# Substitutions in a minibinder against a NifU C-terminal domain

The target, from a Myxococcia NIF system FeS cluster assembly protein with a NifU C-terminal domain: MTGDNETRRRLEAALDRLRPGLLRDGGNAELLGVGADGTVKLEMQGACATCPAQAVTLRHAVEPLLREAVPSVSAVVPVSGDPTPLDI

The starting design, a 64-residue minibinder: DKREAIRAFAEMVRSGERPFFNFDVHALAQIFGPDEFRRLLKEEFRDDPDTFREVEEVLEEILR

Predicted complex (target, then binder):
Amino acid sequence: MTGDNETRRRLEAALDRLRPGLLRDGGNAELLGVGADGTVKLEMQGACATCPAQAVTLRHAVEPLLREAVPSVSAVVPVSGDPTPLDI
Amino acid sequence: DKREAIRAFAEMVRSGERPFFNFDVHALAQIFGPDEFRRLLKEEFRDDPDTFREVEEVLEEILR
């Protein structure tokens, strides 16, 4: 089963297409991993990390886009363990 | 559901919280395609042409 590497590559490509918009908004996202159950974990960084609108954007914009790239994606969850952005 | 995504985006924009404004435009343009996204935005912001223009400007920057 080598689909995990290809799956990650496809998700990173899709995320890279969204990165210019994230950077203009003062934030970023890093792909942390994809679970066997299809759960994609993203580390939200900067202005995006603590915004109340994050869950809405993940559910209605990010999840559909990632699922189009990788149909096995079941959910997208944010992971935020750092209250201070590293690049600021 | 495509309508839910547009509605959620519009609610965020109308609330004045715009931390994902550029990100959502990038993502939704890819999900719907630029022509359908523009059409849906025009319908959703029919009563707010200034906001429609702001979103359209970002969309045009993406398409350049």

The site on the target includes a helical stretch from R17 to D25, a region from A47 to Q54 containing the C51–A53 loop, and helical residues from V56 to L65. None of these binders was made or assayed; all structures and outcomes are computed.

Each step was compared with the working design, the best up to that point. Initially this was the starting design, which could not be placed reliably on the target.

## Step 1: F20V and Q30N

F20V, in a binder loop, and Q30N, in helix 2, left the score essentially unchanged. Both side chains became smaller, but the binding mode remained uncertain. Neither substitution was kept.

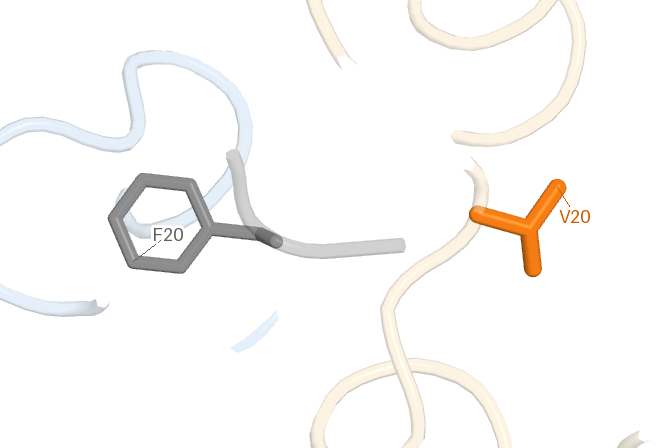
F20V, with the old binder laid onto the new pose and the old side chain gray, the new orange; target residues, blue in close-ups, are too distant to appear. In every panel, a dashed line is a polar contact in that particular model; some don't hold up in repeat predictions, and the text doesn't count them.

## Step 2: F21Y

F21Y, which added a hydroxyl to a ring in helix 2, was neutral in the calculation. The tyrosine was modelled against target D25 and C51, but these contacts brought no clear advantage, and F21 stayed.

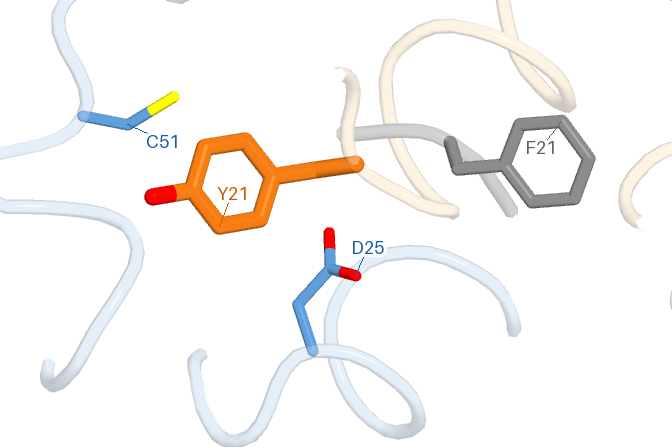
F21Y with target D25 and C51.

## Step 3: A5V and N22D

A5V in helix 1 and N22D in helix 2 were predicted to impair binding. One added bulk and the other a negative charge, but without a dependable pose neither could be blamed. Both were discarded.

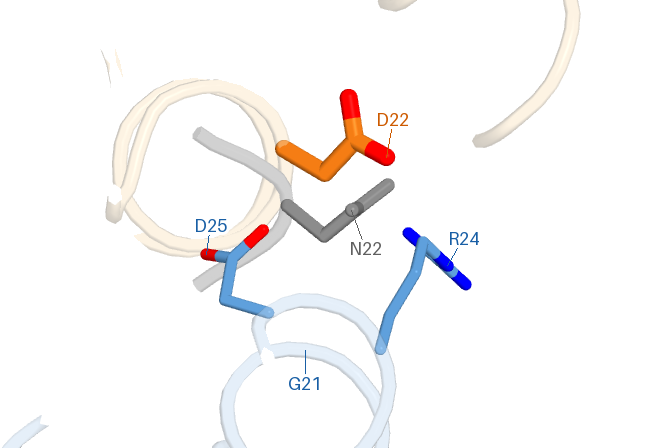
N22D with target G21, R24 and D25.

## Step 4: P19L

The loop substitution P19L made no appreciable difference to the score. Exchanging rigid proline for flexible leucine did not settle the binder's position, and the starting design was retained.

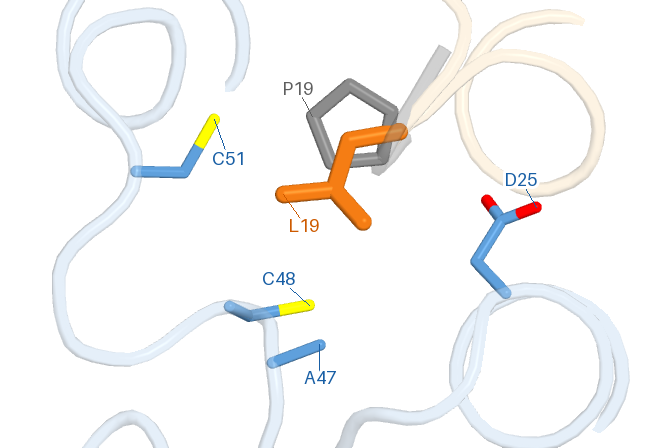
P19L with target D25, A47, C48 and C51.

## Step 5: F20W and F23Y

F20W and F23Y, in the loop and helix 2 respectively, were disfavored by the calculation. Both aromatic side chains became larger and gained a polar group. No reliable contacts were available to explain the result, and the pair was dropped.

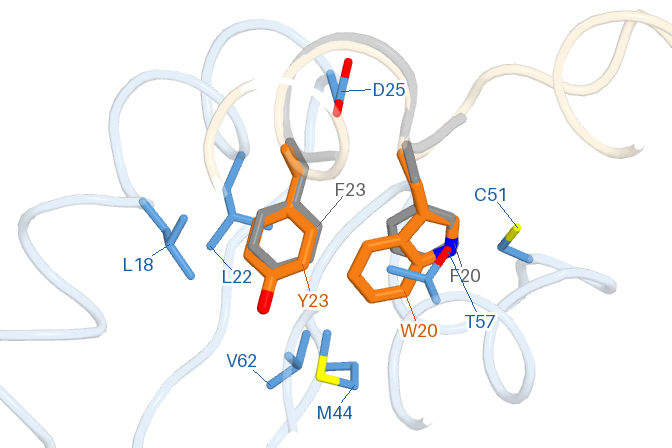
F20W and F23Y with target residues including L22, D25, C51 and T57.

## Step 6: E4V and F23Y

E4V in helix 1, combined with F23Y, was inferior by the score and was not adopted. The pose again remained unresolved. Its appearance in two disfavored pairs cast suspicion on tyrosine at binder position 23, although it was never tried alone.

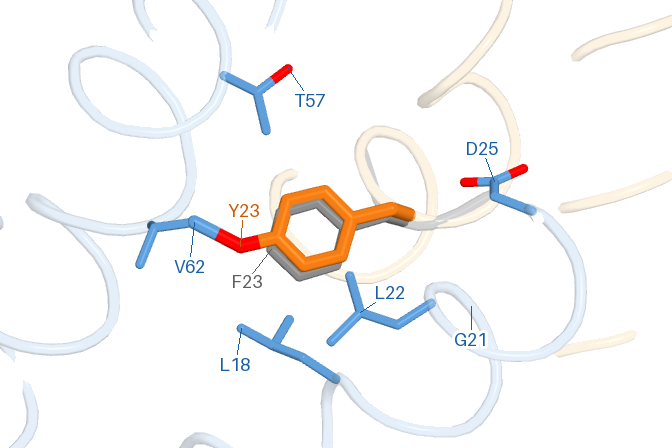
F23Y with target residues including L18, L22, T57 and V62.

## Step 7: L28F

L28F, in helix 2, was predicted to improve binding. Whereas the leucine version had no trustworthy pose, F28 rested against target T57, H60 and A61. A broad, flat ring probably suited this patch, where the small alanine leaves room beside a histidine ring. This variant became the working design.

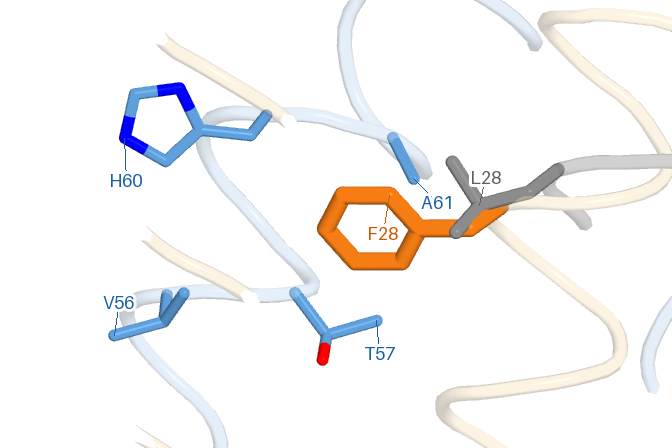
L28F with target V56, T57, H60 and A61.

## Step 8: N22H and I31A

With N22H and I31A, both in helix 2, the binder was predicted to bind more tightly. H22 preserved the asparagine's side-chain and backbone hydrogen bonds to target D25 and added one to target R24, while losing contact with G21. Histidine can both donate and accept hydrogen bonds, which may suit these oppositely charged neighbors.

The smaller A31 still touched target A61 and L65 but no longer reached P64. Elsewhere, binder E61 formed a salt bridge with target R24, and binder E4 left target H60. Both substitutions were carried forward, their separate contributions unknown.

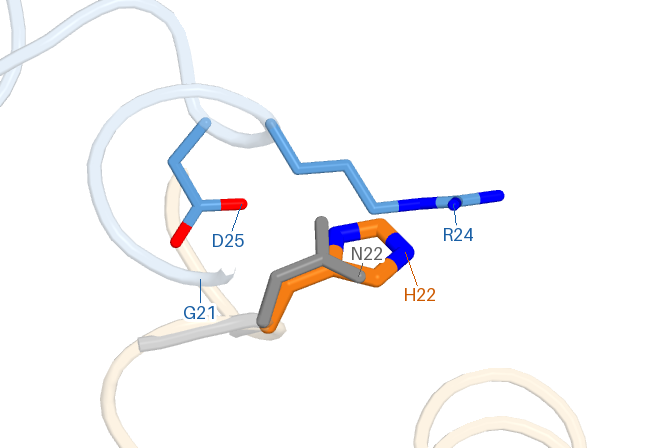
N22H with target G21, R24 and D25.

## Step 9: A5G, P19Q, F20N and D24H

The combination of A5G, P19Q, F20N and D24H was favored by the calculation. The old loop residues had made no consistent contact. Now Q19 grazed target C51 and P52, while N20 lay against target D25, C48 and C51 and hydrogen-bonded to the backbone of A47, as a small amide is well equipped to do.

In helix 2, H24 kept the aspartate's hydrogen bond to target T57 and packed against A53. In helix 1, G5 retained little of the alanine's contact with target H60. The engaged loop was a plausible source of the gain, but no substitution was isolated. All four entered the working design.

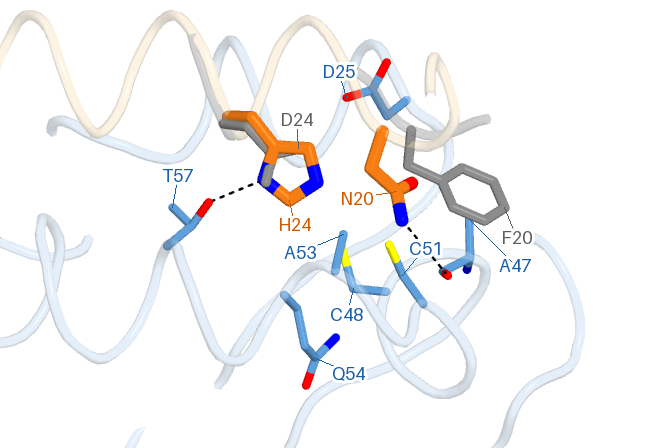
F20N and D24H with target residues including D25, A47, C51, A53 and T57.

## Step 10: F28H

F28H was predicted to weaken binding. Histidine made a hydrogen bond to target T57 and still touched A61, but lost the phenylalanine's packing on H60. Binder H22 also lost its hydrogen bond to target R24. The new polar bond apparently could not compensate for a smaller, less hydrophobic ring, so F28 remained.

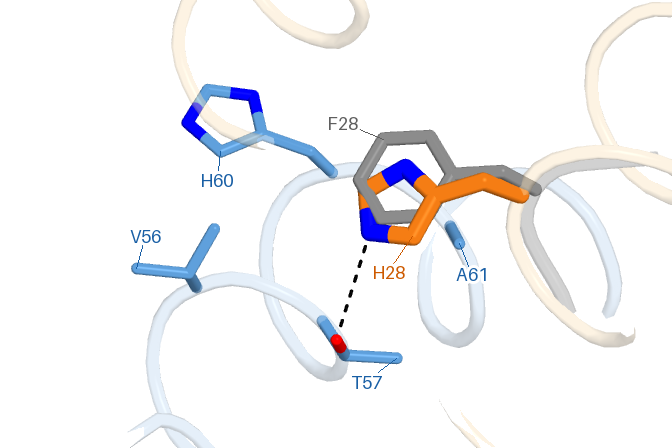
F28H with target V56, T57, H60 and A61.

## Step 11: G5E and H26N

G5E and H26N together were superior by the score. E5 packed against target H60, which glycine had scarcely reached, and binder A8 joined that contact. Glutamate also supports a helix better than glycine does. In helix 2, N26 exchanged the histidine's packing on target L18 and P20 for a hydrogen bond to the backbone of target R17.

Binder E61 gained a backbone hydrogen bond to target R24, while the bonds from binder F21 and H22 to target D25 and R24, respectively, disappeared. Either substitution could have produced the net gain, and both were kept.

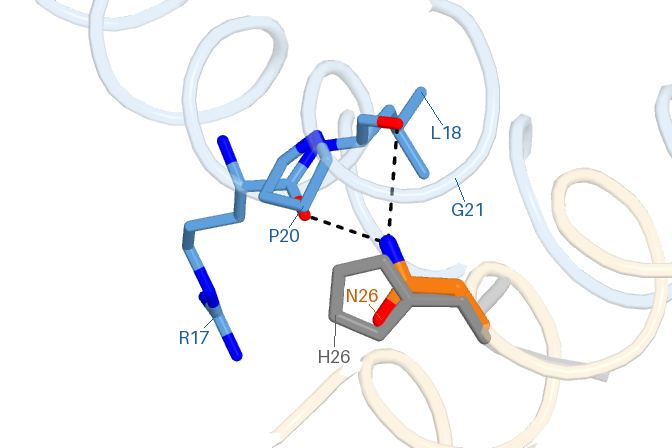
H26N with target R17, L18, P20 and G21.

## Step 12: D1S

The calculation favored D1S, at the binder's N-terminus. Neither aspartate nor serine touched the target consistently, so the contacts offered no explanation. S1 joined the working design.

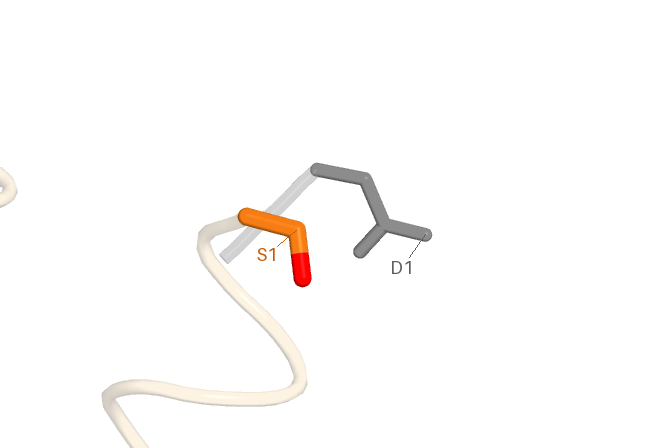
D1S, with the old binder laid onto the new pose and no target residue near enough to draw.

## Step 13: F23I

F23I was predicted to impair binding severely. Phenylalanine had packed against target L22, T57 and V62, bridging two helices. Isoleucine kept the first two contacts and the backbone hydrogen bond to target D25, but fell short of V62. Binder M12 and N20 also lost their packing on target V56 and D25, respectively. Hydrophobicity alone seemed insufficient without the ring's reach and shape, and F23 was retained.

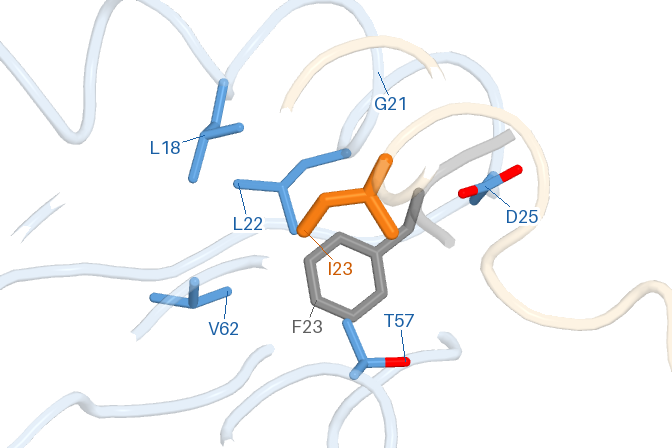
F23I with target residues including L22, D25, T57 and V62.

## Step 14: E5D, N20G, F21V and F28L

A variant bearing E5D, N20G, F21V and F28L was predicted to bind far more weakly. D5 preserved the hydrogen bond and packing that E5 made with target H60, and V21, like F21, only brushed target D25.

The other changes removed more. G20 lost the hydrogen bond to the target's A47 backbone and most contact with D25 and C51. L28 touched target A61 but neither T57 nor H60. That loss agreed with step 7, although the penalty could not be divided among the substitutions. None was kept.

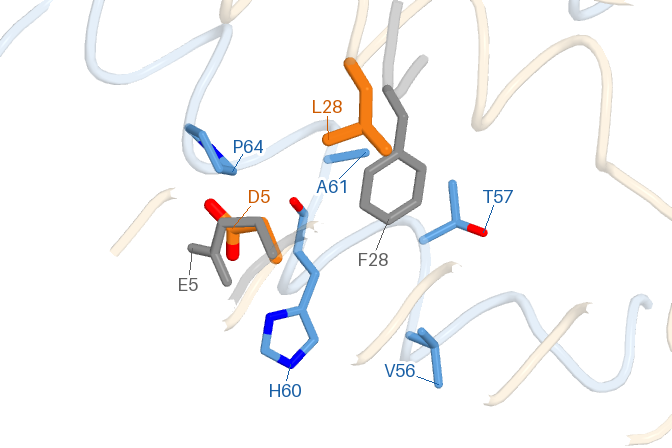
F28L and E5D with target V56, T57, H60, A61 and P64.

## Step 15: Q19P, N20D, F28W and I62V

Q19P, N20D, F28W and I62V were strongly disfavored as a set. Binder residue 19 shifted from target P52 to C48. D20 hydrogen-bonded to the backbone of target C48 instead of A47, and brought a negative charge near target D25, a likely source of repulsion. In helix 4, valine barely reached target P20, against which I62 had packed.

W28 kept the phenylalanine's contacts, reached target V56 and hydrogen-bonded to T57. However, binder E5 lost its hydrogen bond to target H60, and binder A8 and M12 lost their packing, so the larger ring may have displaced helix 1. The set was rejected without isolating a cause.

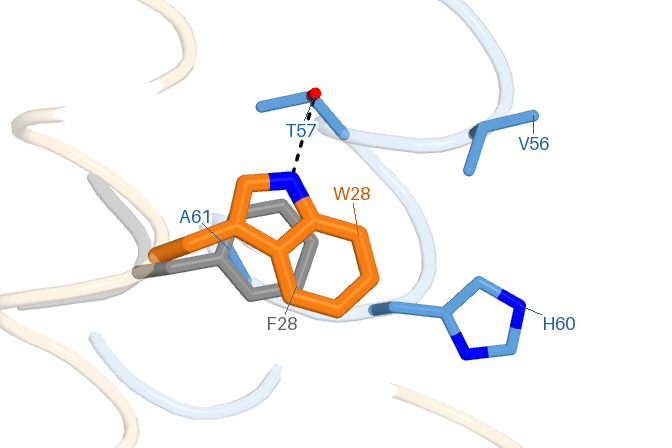
F28W with target V56, T57, H60 and A61.

## Step 16: N26Y

By the score, N26Y was inferior. Tyrosine lay against target P20 and G21 but gave up the hydrogen bond to the target's R17 backbone, and binder M12 lost contact with target V56. A compact amide appeared to serve this position better than a ring, and N26 stayed.

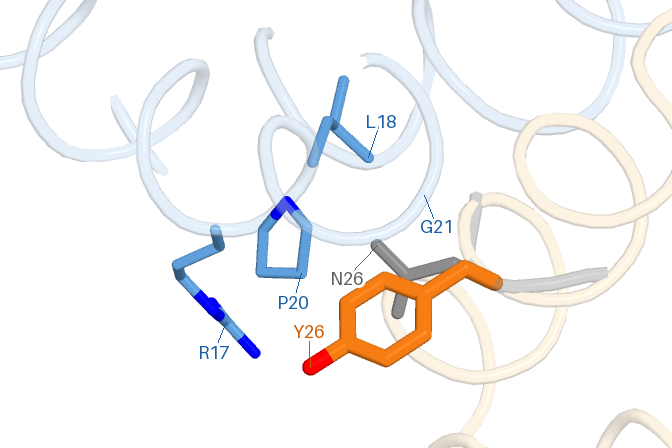
N26Y with target R17, L18, P20 and G21.

## Step 17: E5L, E17M, F21Y and Q30R

E5L, E17M, F21Y and Q30R were predicted to impair binding greatly. L5 packed on target H60 but could not retain the glutamate's hydrogen bond. M17, in the loop, covered target P52 and A53 as E17 had, and Y21 remained marginal to the interface.

Q30 had packed on target R17 and L65 and made side-chain and backbone hydrogen bonds to R17. R30 kept only the L65 contact and placed two positive charges together. Repulsion and lost hydrogen bonds probably contributed, though the effects were not separated. All four were discarded.

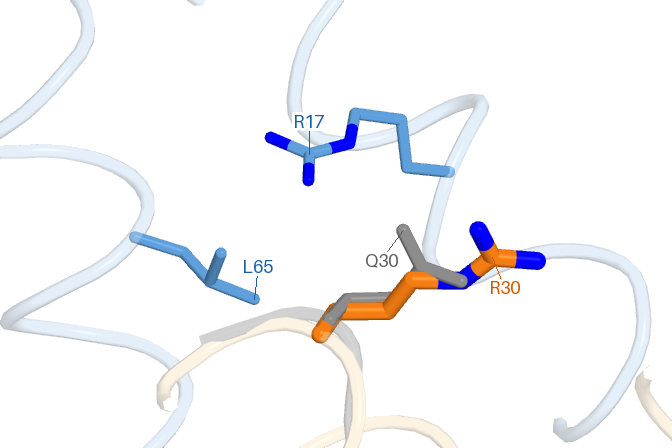
Q30R with target R17 and L65.

## Step 18: N26D and E61N

The binder carrying N26D and E61N was predicted to bind more weakly. D26, whose charged side chain cannot donate a hydrogen bond, traded the backbone of target R17 for that of G21, and binder Q30 stopped packing on target R17. In helix 4, N61 kept the backbone hydrogen bond to target R24. Weaker anchoring at R17 would fit step 16, but the loss of glutamate could also have mattered. Neither substitution was adopted.

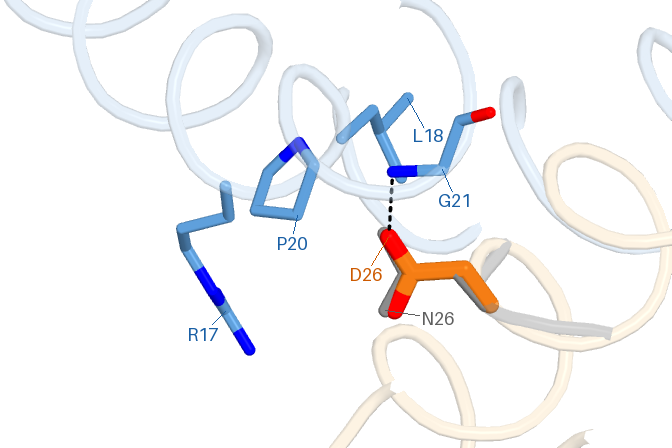
N26D with target R17, L18, P20 and G21.

## The resulting design

The best design was that of step 12, carrying D1S, A5E, P19Q, F20N, N22H, D24H, H26N, L28F and I31A. It was far superior to the start by the score, and its interface was predicted with confidence.

Its sequence: SKREEIRAFAEMVRSGERQNFHFHVNAFAQAFGPDEFRRLLKEEFRDDPDTFREVEEVLEEILR

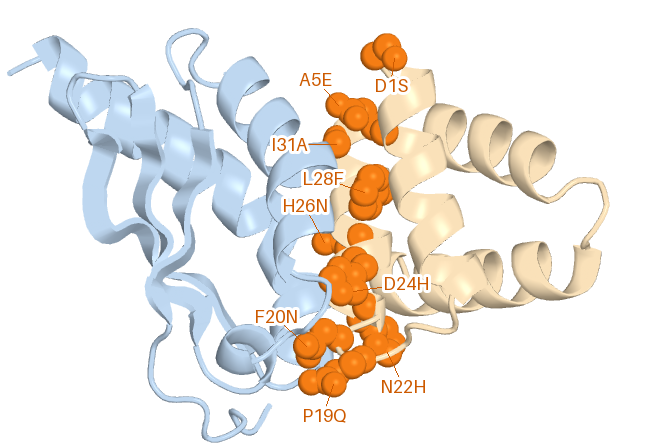
The final complex, with the target pale blue, the binder pale orange and side chains that differ from the start as orange spheres.

## What the predictions favor

The predictions favor an interface centered on two phenylalanines in binder helix 2: F23 against target L22, T57 and V62, and F28 against target T57, H60 and A61. Both have support from single substitutions. Isoleucine at 23 and leucine or histidine at 28 are best avoided; tyrosine at 23 and tryptophan at 28 were disfavored only in combinations.

Around this core, the calculations favor compact hydrogen-bonding residues, though the evidence comes mostly from grouped substitutions. Binder N20 and N26 engage the target backbone at A47 and R17, while binder H22, H24 and Q30 bond to target D25, T57 and R17, respectively. At the edges, binder E5 and A8 meet target H60, binder M12 covers target A53 and V56, and binder I62 rests on target P20.

The predictions argue against a bulky ring at binder position 26 and, more tentatively, against an acid at 20 beside target D25 or a base at 30 beside target R17. They favor nonpolar rings at the center, bordered by polar groups that have partners and avoid like charges.